The binder covers a helical patch near the C-terminal end of its target, a bacterial DNA primase sequence, where acidic and basic side chains surround a hydrophobic centre. All structures and outcomes here come from structure prediction, and no binding was measured.

Target sequence: MQEREIVRILLHYGDQPASWENHGEIPIAPLLLSGLNDVSFDDPTCLSVITIYREYIARNELPEVRVFITHSDRNIADLAIDLLATKYSLSPNWNDEKRKIYVSHESERLEDLVYGAIYRLKKRKVEQQIFRIREELKTETDEANMEIMLANYQKLKDVSKLIADKLGTIVIK

Starting binder: SEYEREKRRQARILANLLEVYTDEFNDVAERAIDRGSVTPDQERKLREAHRRIDETFAALIRVLRS

Predicted starting complex, target first:
């Protein structure tokens, strides 16, 4: 879920300038992905999309949406089509004012959208590591190894709290 | 003494384990509270965490009394 949300934001907004303070004219795609340099992606299709974005950015380019929609790997094309379709999920029978309100709501708070997505993904990864350590501790019998694992657990809890605090300062209204 | 240092080290390990199992219990409990009910799987996880809390607490007291 969180990994697909990163890809969705890239496809919808990745070529737009990050117009909030201290970023100048940097596009959202390189800004978003720089916030995830230390994060591994578990979904292989999301990883493939991220890899393509990183390859283009390394050349000072940005991929057009067409790159993904017409991709020879059907998993990539289907994911991109599915995620782009959510932008137009409003019923054709809805009036233009409802469609305008829905579309403009997210686009007015792109800073919160981008940083919220980064921190929610990071929090998920930290929670997975915490879960793994809890499970391993249940069968660990070596006290020296337990001390190491417990120290790592506390560091991960501290990181999780910092991320939660950052998420609490992100207002989505 | 060396005995007292080792005793304190073991007690700290047990106190830290107690925190781990208590955190797990609270995480499951919070999800059940938010849901407004407990599933059989959640109840099983709560009972398991509670058992580990009890065992770890008893071990901690034994070490501190030794």
């Amino acid at each position: 879920m969180q990994e697909r949300e990163i890809v969705r934001i890239l496809l919808h907004y990745g070529d737009q300038p990050a117009s909030w303070e201290n970023h100048g004219e940097i596009p959202i795609a390189p800004l978003l992905l720089s916030g995830l340099n230390d994060v591994s992606f578990d979904d292989p299709t999301c990883l493939s999309v991220i890899t393509i974005y990183r390859e283009y950015i390394a050349r000072n380019e940005l991929p057009e949406v067409r790159v993904f929609i017409t991709h020879s790997d059907r998993n990539i094309a289907d994911l991109a089509i599915d995620l782009l379709a959510t932008k137009y999920s409003l019923s054709p029978n809805w009036n233009d004012e409802k469609r305008k309100i829905y579309v403009s709501h997210e686009s007015e708070r792109l800073e919160d959208l981008v940083y919220g997505a980064i921190y929610r993904l990071k929090k998920r990864k930290v929670e997975q590591q915490i879960f793994r350590i809890r499970e391993e501790l249940k069968t660990e019998t070596d006290e020296a190894n337990m001390e190491i694992m417990l120290a790592n657990y506390q560091k991960l809890k501290d990181v999780s709290k910092l991320i939660a605090d950052k998420l609490g300062t992100i207002v989505i209204k | 003494s060396e005995y007292e240092r080792e005793k304190r080290r073991q007690a700290r390990i047990l106190a830290n384990l107690l925190e781990v199992y208590t955190d797990e219990f609270n995480d499951v409990a919070e999800r059940a509270i938010d849901r407004g009910s407990v599933t059989p799987d959640q109840e099983r996880k709560l009972r398991e965490a509670h058992r580990r809390i009890d065992e770890t607490f008893a071990a901690l007291i034994r070490v501190l009394r030794s």

The binder has two helices, and helix 1 makes most of the contacts. Each variant is built on, and compared with, the best design so far, called the current lead. Replacements always refer to binder residues.

## Variant 1

What consequence does V20->L have for predicted binding? It becomes much weaker. V20, in helix 1, rests against the target's R134, L137 and Y153, and with leucine there the model cannot place the binder reliably. Both side chains are hydrophobic, so the likely problem is fit: leucine reaches farther and branches differently.

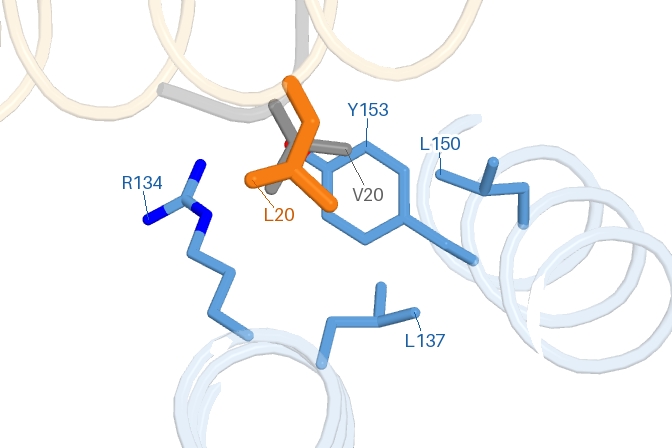
V20->L beside target R134, L137, L150 and Y153, with the old side chain gray, the new one orange and target residues blue. Throughout, dashed lines are the polar contacts of just the one model drawn; some don't hold up in repeat predictions, and the text doesn't count them.

## Variant 2

True or false: with R9->Q + I13->V + Y21->L + E24->H, predicted binding falls below the current lead's. True, it is weaker. The binder gives up the charges that pair R9 with target E143 and E147, and E24 with target K138. It also shortens I13, which lies against target E147, and replaces Y21, which grazes target L137 and K138. No dependable pose emerges, plausibly because the salt bridges are gone.

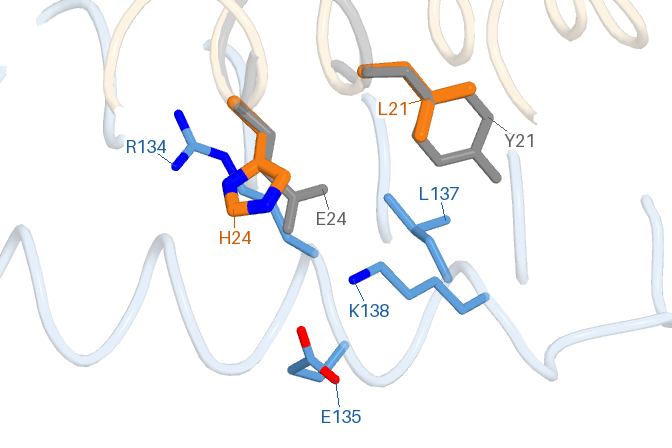
E24->H and Y21->L, overlaid on the earlier pose, near target R134, E135, L137 and K138.

## Variant 3

Can I order A15->S + E19->Q + Y21->F + E48->D without worrying about losing binding? By the prediction, yes: binding should improve, and this becomes the current lead. F21, lacking tyrosine's hydroxyl, now packs against target K138, whose long hydrocarbon stem suits a nonpolar ring. D48 brushes the same lysine, while S15 makes no lasting contact.

Q19 gives up the salt bridge to target K157, and binder L17 and D23 lose packing against target L150 and K157, respectively. Better contact around K138 may outweigh these losses, but no single replacement can be credited.

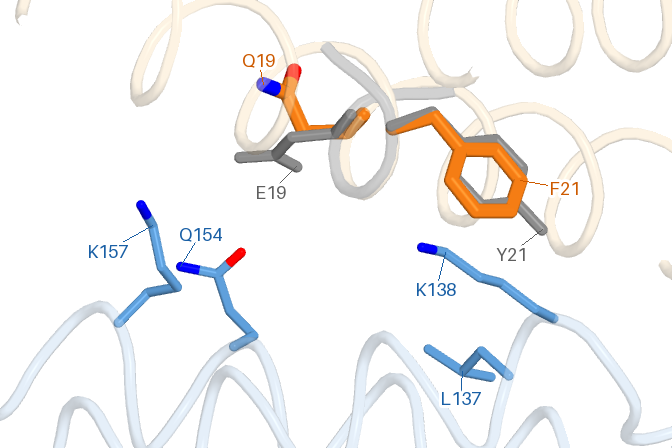
Y21->F and E19->Q with target L137, K138, Q154 and K157.

## Variant 4

In which direction does D27->Y push predicted binding? Steeply downward. D27, in helix 1, forms a salt bridge with target R134. Tyrosine substitutes a bulky neutral ring for that small acid, and the binder's placement becomes uncertain. The lost charge, the added bulk or both could be responsible.

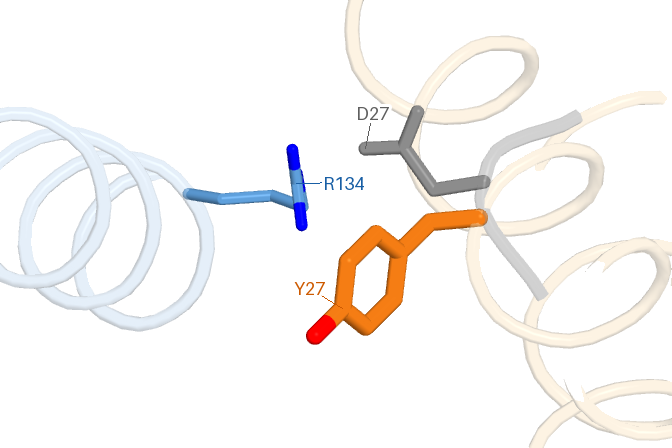
D27->Y next to target R134.

## Variant 5

What does Q42->E do to modelled binding? It strengthens it, and E42 joins the current lead. This helix 2 position has no steady contact with the target before or after, so the contacts do not explain the gain.

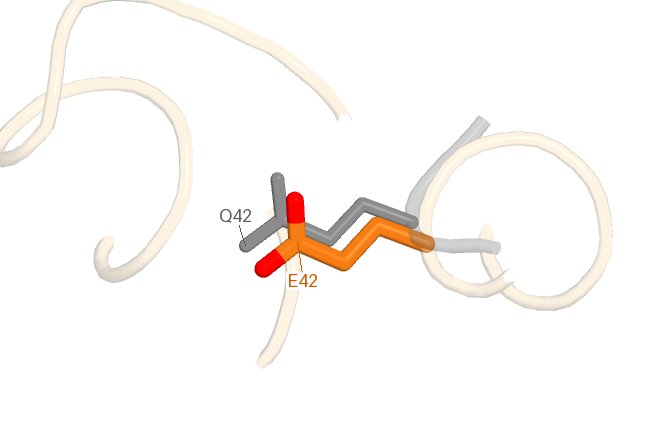
Q42->E, with no target residue close enough to draw.

## Variant 6

True or false: E6->S + Q10->D + D27->E + R52->Q is expected to bind less well than the current lead. True, and by a wide margin. Replacing E6 and R52 removes like charges near target E143 and K138, respectively, but R52 also packs against that lysine. D10 introduces an acid where Q10 skims target E143, and E27 lengthens the partner of target R134. With no trustworthy pose, these effects cannot be separated.

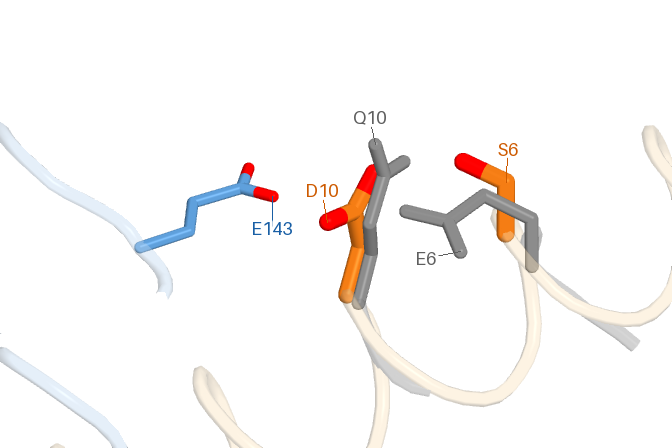
Q10->D and E6->S, overlaid on the earlier pose, near target E143.

## Variant 7

Is R9->K + V20->P + D23->E + E24->S a safe order? No, predicted binding drops sharply, and the model settles on no clear arrangement. Proline tends to disrupt helices, and here it replaces the central V20. Serine cannot keep E24's salt bridge to target K138. The other replacements preserve charge but alter the reach of R9 toward target E147, and of D23 toward target Y153 and K157.

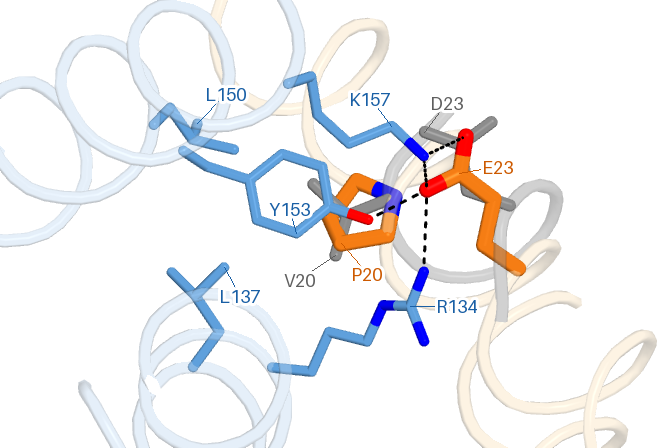
V20->P and D23->E with target R134, L137, L150, Y153 and K157.

## Variant 8

Which way does I13->V + F21->I + D23->A + R52->L move computed binding? Far downward. Alanine can make neither D23's hydrogen bond to target Y153 nor its salt bridge to target K157. Both residues packed against target K138, F21 and R52, change too, and V13 offers target E147 less surface. Any of these may contribute to the unreliable pose.

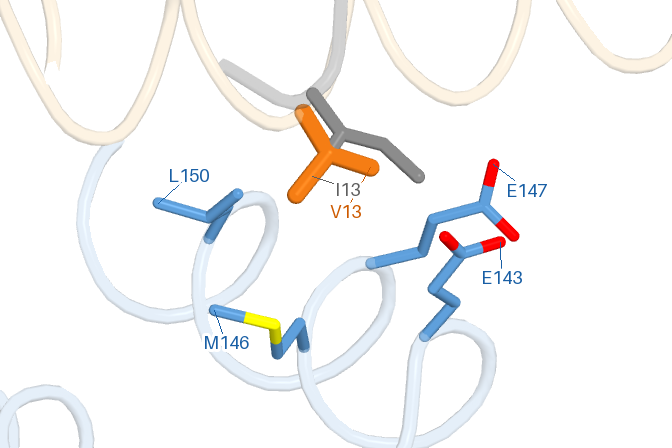
I13->V, overlaid on the earlier pose, near target E143, M146, E147 and L150.

## Variant 9

What is the predicted consequence of Q19->E + F21->Y + R52->Q + I61->V? Binding becomes much weaker. Y21 loses steady contact with the target, and Q52 only grazes target K138. The restored E19 brushes target Q154 without recovering its salt bridge, and position 61 stays out of contact. Although binder L17 regains target L150, the looser hold on K138 is a plausible cause of the decline.

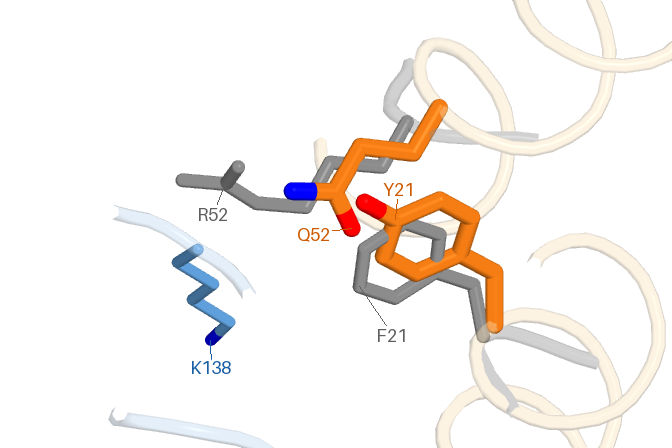
R52->Q and F21->Y around target K138.

## Variant 10

True or false: Y3->F lowers predicted binding. True, it binds less well in the model. The replacement removes a hydroxyl near the start of helix 1, where neither ring keeps contact with the target. The interface offers no explanation.

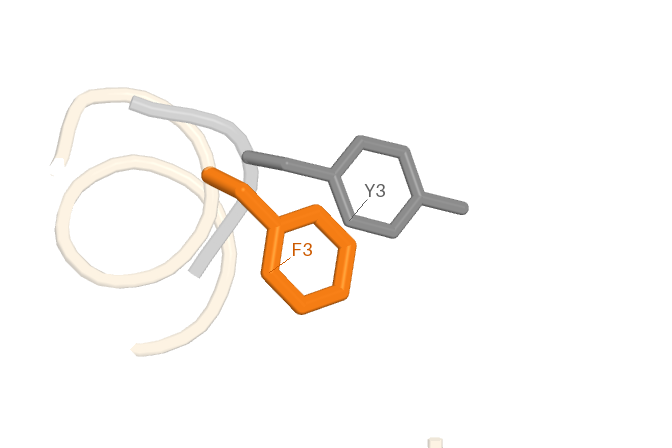
Y3->F, with no target residue within drawing range.

## Variant 11

Can I order A49->L and expect to keep binding? No, the model predicts a large drop and leaves the pose in doubt. A49, in helix 2, has no regular target contact to lose, so the contacts do not show why a larger hydrophobic side chain fares poorly in this design.

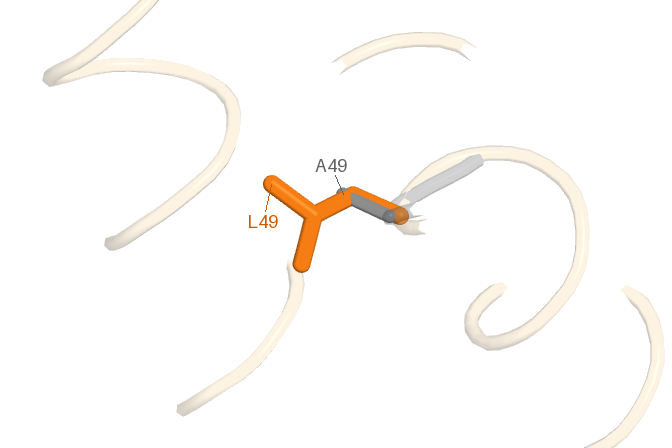
A49->L, overlaid on the earlier pose, with no target residue near enough to show.

## Variant 12

Where does L17->E + D23->N + E24->D send predicted binding? A long way down, with no convincing pose. In the current lead, L17 nestles against target L137 and M146, a hydrophobic setting that probably disfavors a charge. N23 also lacks the charge that pairs with target K157, and the shorter D24 may not reach target K138.

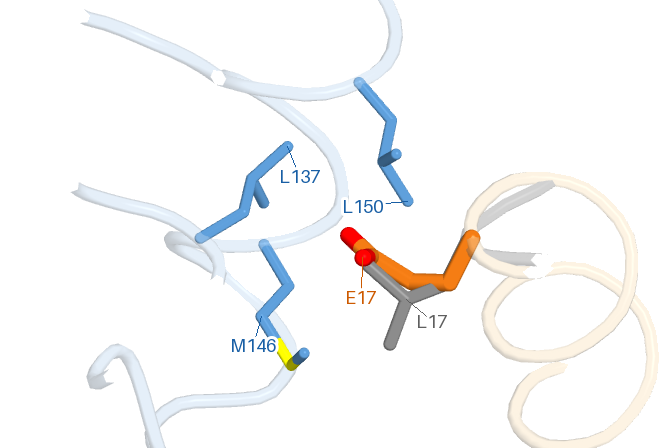
L17->E, overlaid on the earlier pose, near target L137, M146 and L150.

## Variant 13

How does N16->M + L17->M + V20->Y + E24->D affect modelled binding? It becomes far weaker, and the binder's position is unresolved. Flexible methionines replace the residues lying against target L150, L137 and M146, and the acid facing target K138 is shortened. Tyrosine at position 20 may crowd the centre, consistent with the leucine result, though it is not isolated here.

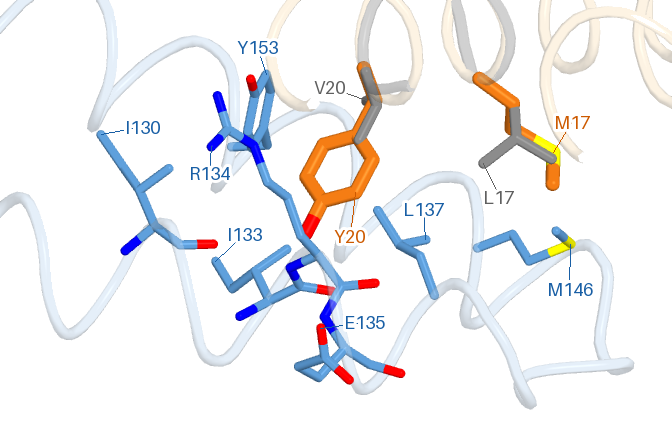
V20->Y and L17->M, overlaid on the earlier pose, among target I130, I133, R134, E135, L137, M146 and Y153.

## Variant 14

True or false: R9->K + E24->R + D48->N leaves predicted binding below the current lead's. True, far below. The binder moves to a different site, where K9 pairs with target D15 and hydrogen-bonds to the backbone of target H12. R24 pairs with target D78 but lies against the like-charged target R74, and N48 has no steady contact. Reversing the charge at position 24 may make the original site, with its R134 and K138, repulsive.

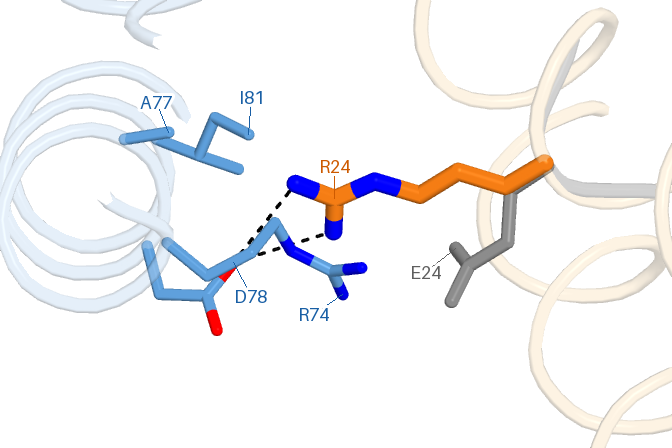
E24->R, with the old binder overlaid on the new pose, near target R74, A77, D78 and I81.

## Variant 15

Could I order L14->H + A49->L + D54->V without sacrificing binding? Yes, binding is predicted to improve, and this becomes the current lead. L49 lightly touches target K138, and binder R52 gains a hydrogen bond to that lysine's backbone, while binder L17 loses contact with target M146.

H14 and V54 make no steady target contact. Since A49->L alone is unfavorable, one or both seem to change its effect, perhaps by adjusting how the binder's helices sit together.

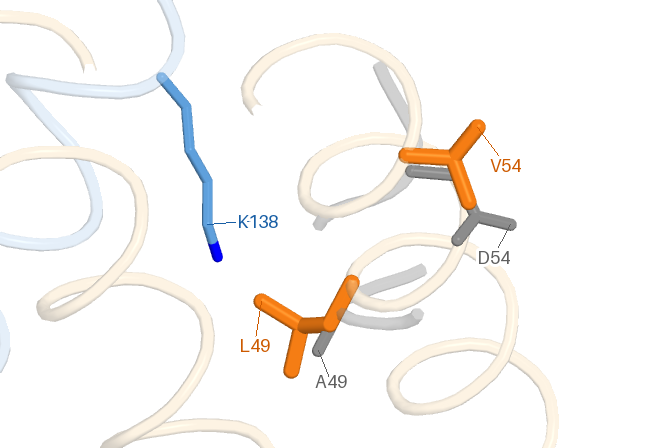
A49->L and D54->V, with target K138.

## Variant 16

In which direction does F21->V + D27->E + L49->I + R52->P push expected binding? Strongly downward. Positions 21, 49 and 52 all lose hold of target K138, and proline may distort helix 2. Binder E24 also loses its salt bridge to K138, and binder L17 leaves target L137. E27 now pairs with both R134 and K157 of the target, and binder D23 packs against K157, but these gains apparently cannot compensate.

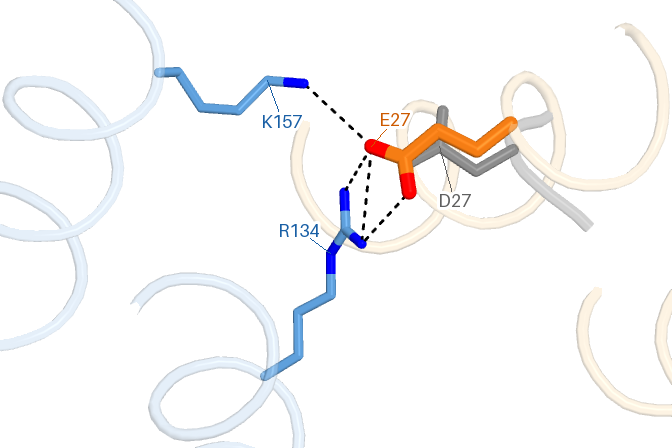
D27->E with target R134 and K157.

## Variant 17

What does N16->Q + D23->G + E24->M mean for predicted binding? It becomes much weaker, with no reliable placement. Glycine removes the side chain that engages target Y153 and K157, and it favors helices poorly. Methionine cannot form E24's salt bridge to target K138, and Q16 lengthens the residue against target L150. Losing both acids is a likely contributor.

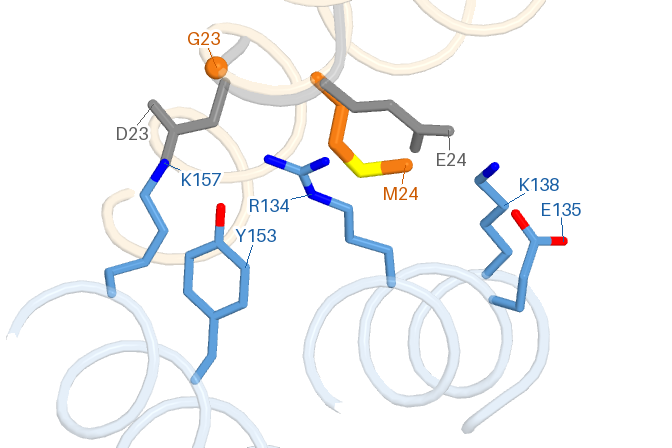
E24->M and D23->G, overlaid on the earlier pose, near target R134, E135, K138, Y153 and K157.

## What the target favors

The best design is variant 15, which carries L14->H + A15->S + E19->Q + Y21->F + Q42->E + E48->D + A49->L + D54->V. It is predicted to bind far better than the starting binder, with a confidently modelled interface.

Final binder: SEYEREKRRQARIHSNLLQVFTDEFNDVAERAIDRGSVTPDEERKLRDLHRRIVETFAALIRVLRS

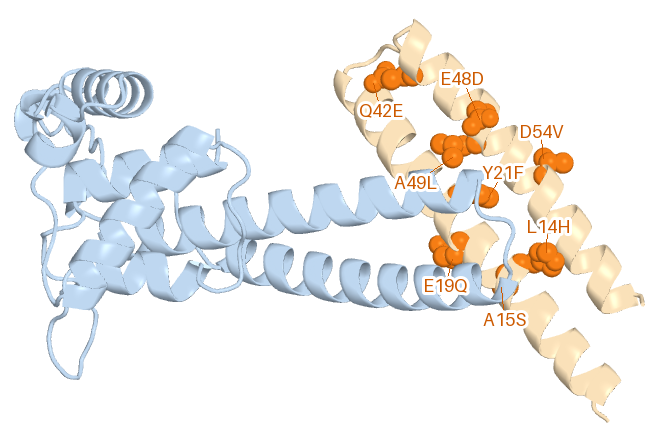
The final complex, with the target pale blue, the binder pale orange and side chains that differ from the start as orange spheres.

The predictions favor a compact hydrophobic centre on helix 1, with V20 against target L137 and Y153, and L17 against target L137. Beside it, binder N16 covers target L150, and I13 lies against target E143 and E147.

Around this centre they favor complementary charges: binder R9 for target E143 and E147, D23 for target K157 and Y153, E24 for target K138, and D27 for target R134. Target K138 also appears to prefer close company, from the nonpolar ring of F21 and from the long side chain of R52, which hydrogen-bonds to its backbone.

The predictions argue against enlarging V20, putting a charge at position 17, neutralizing or reversing the interface acids, and placing proline in either helix. Of the interface positions listed here, only 20 and 27 are tested singly, so the other preferences are less certain. Positions with little or no target contact matter too, and L49 is favored only in the design that also has H14 and V54.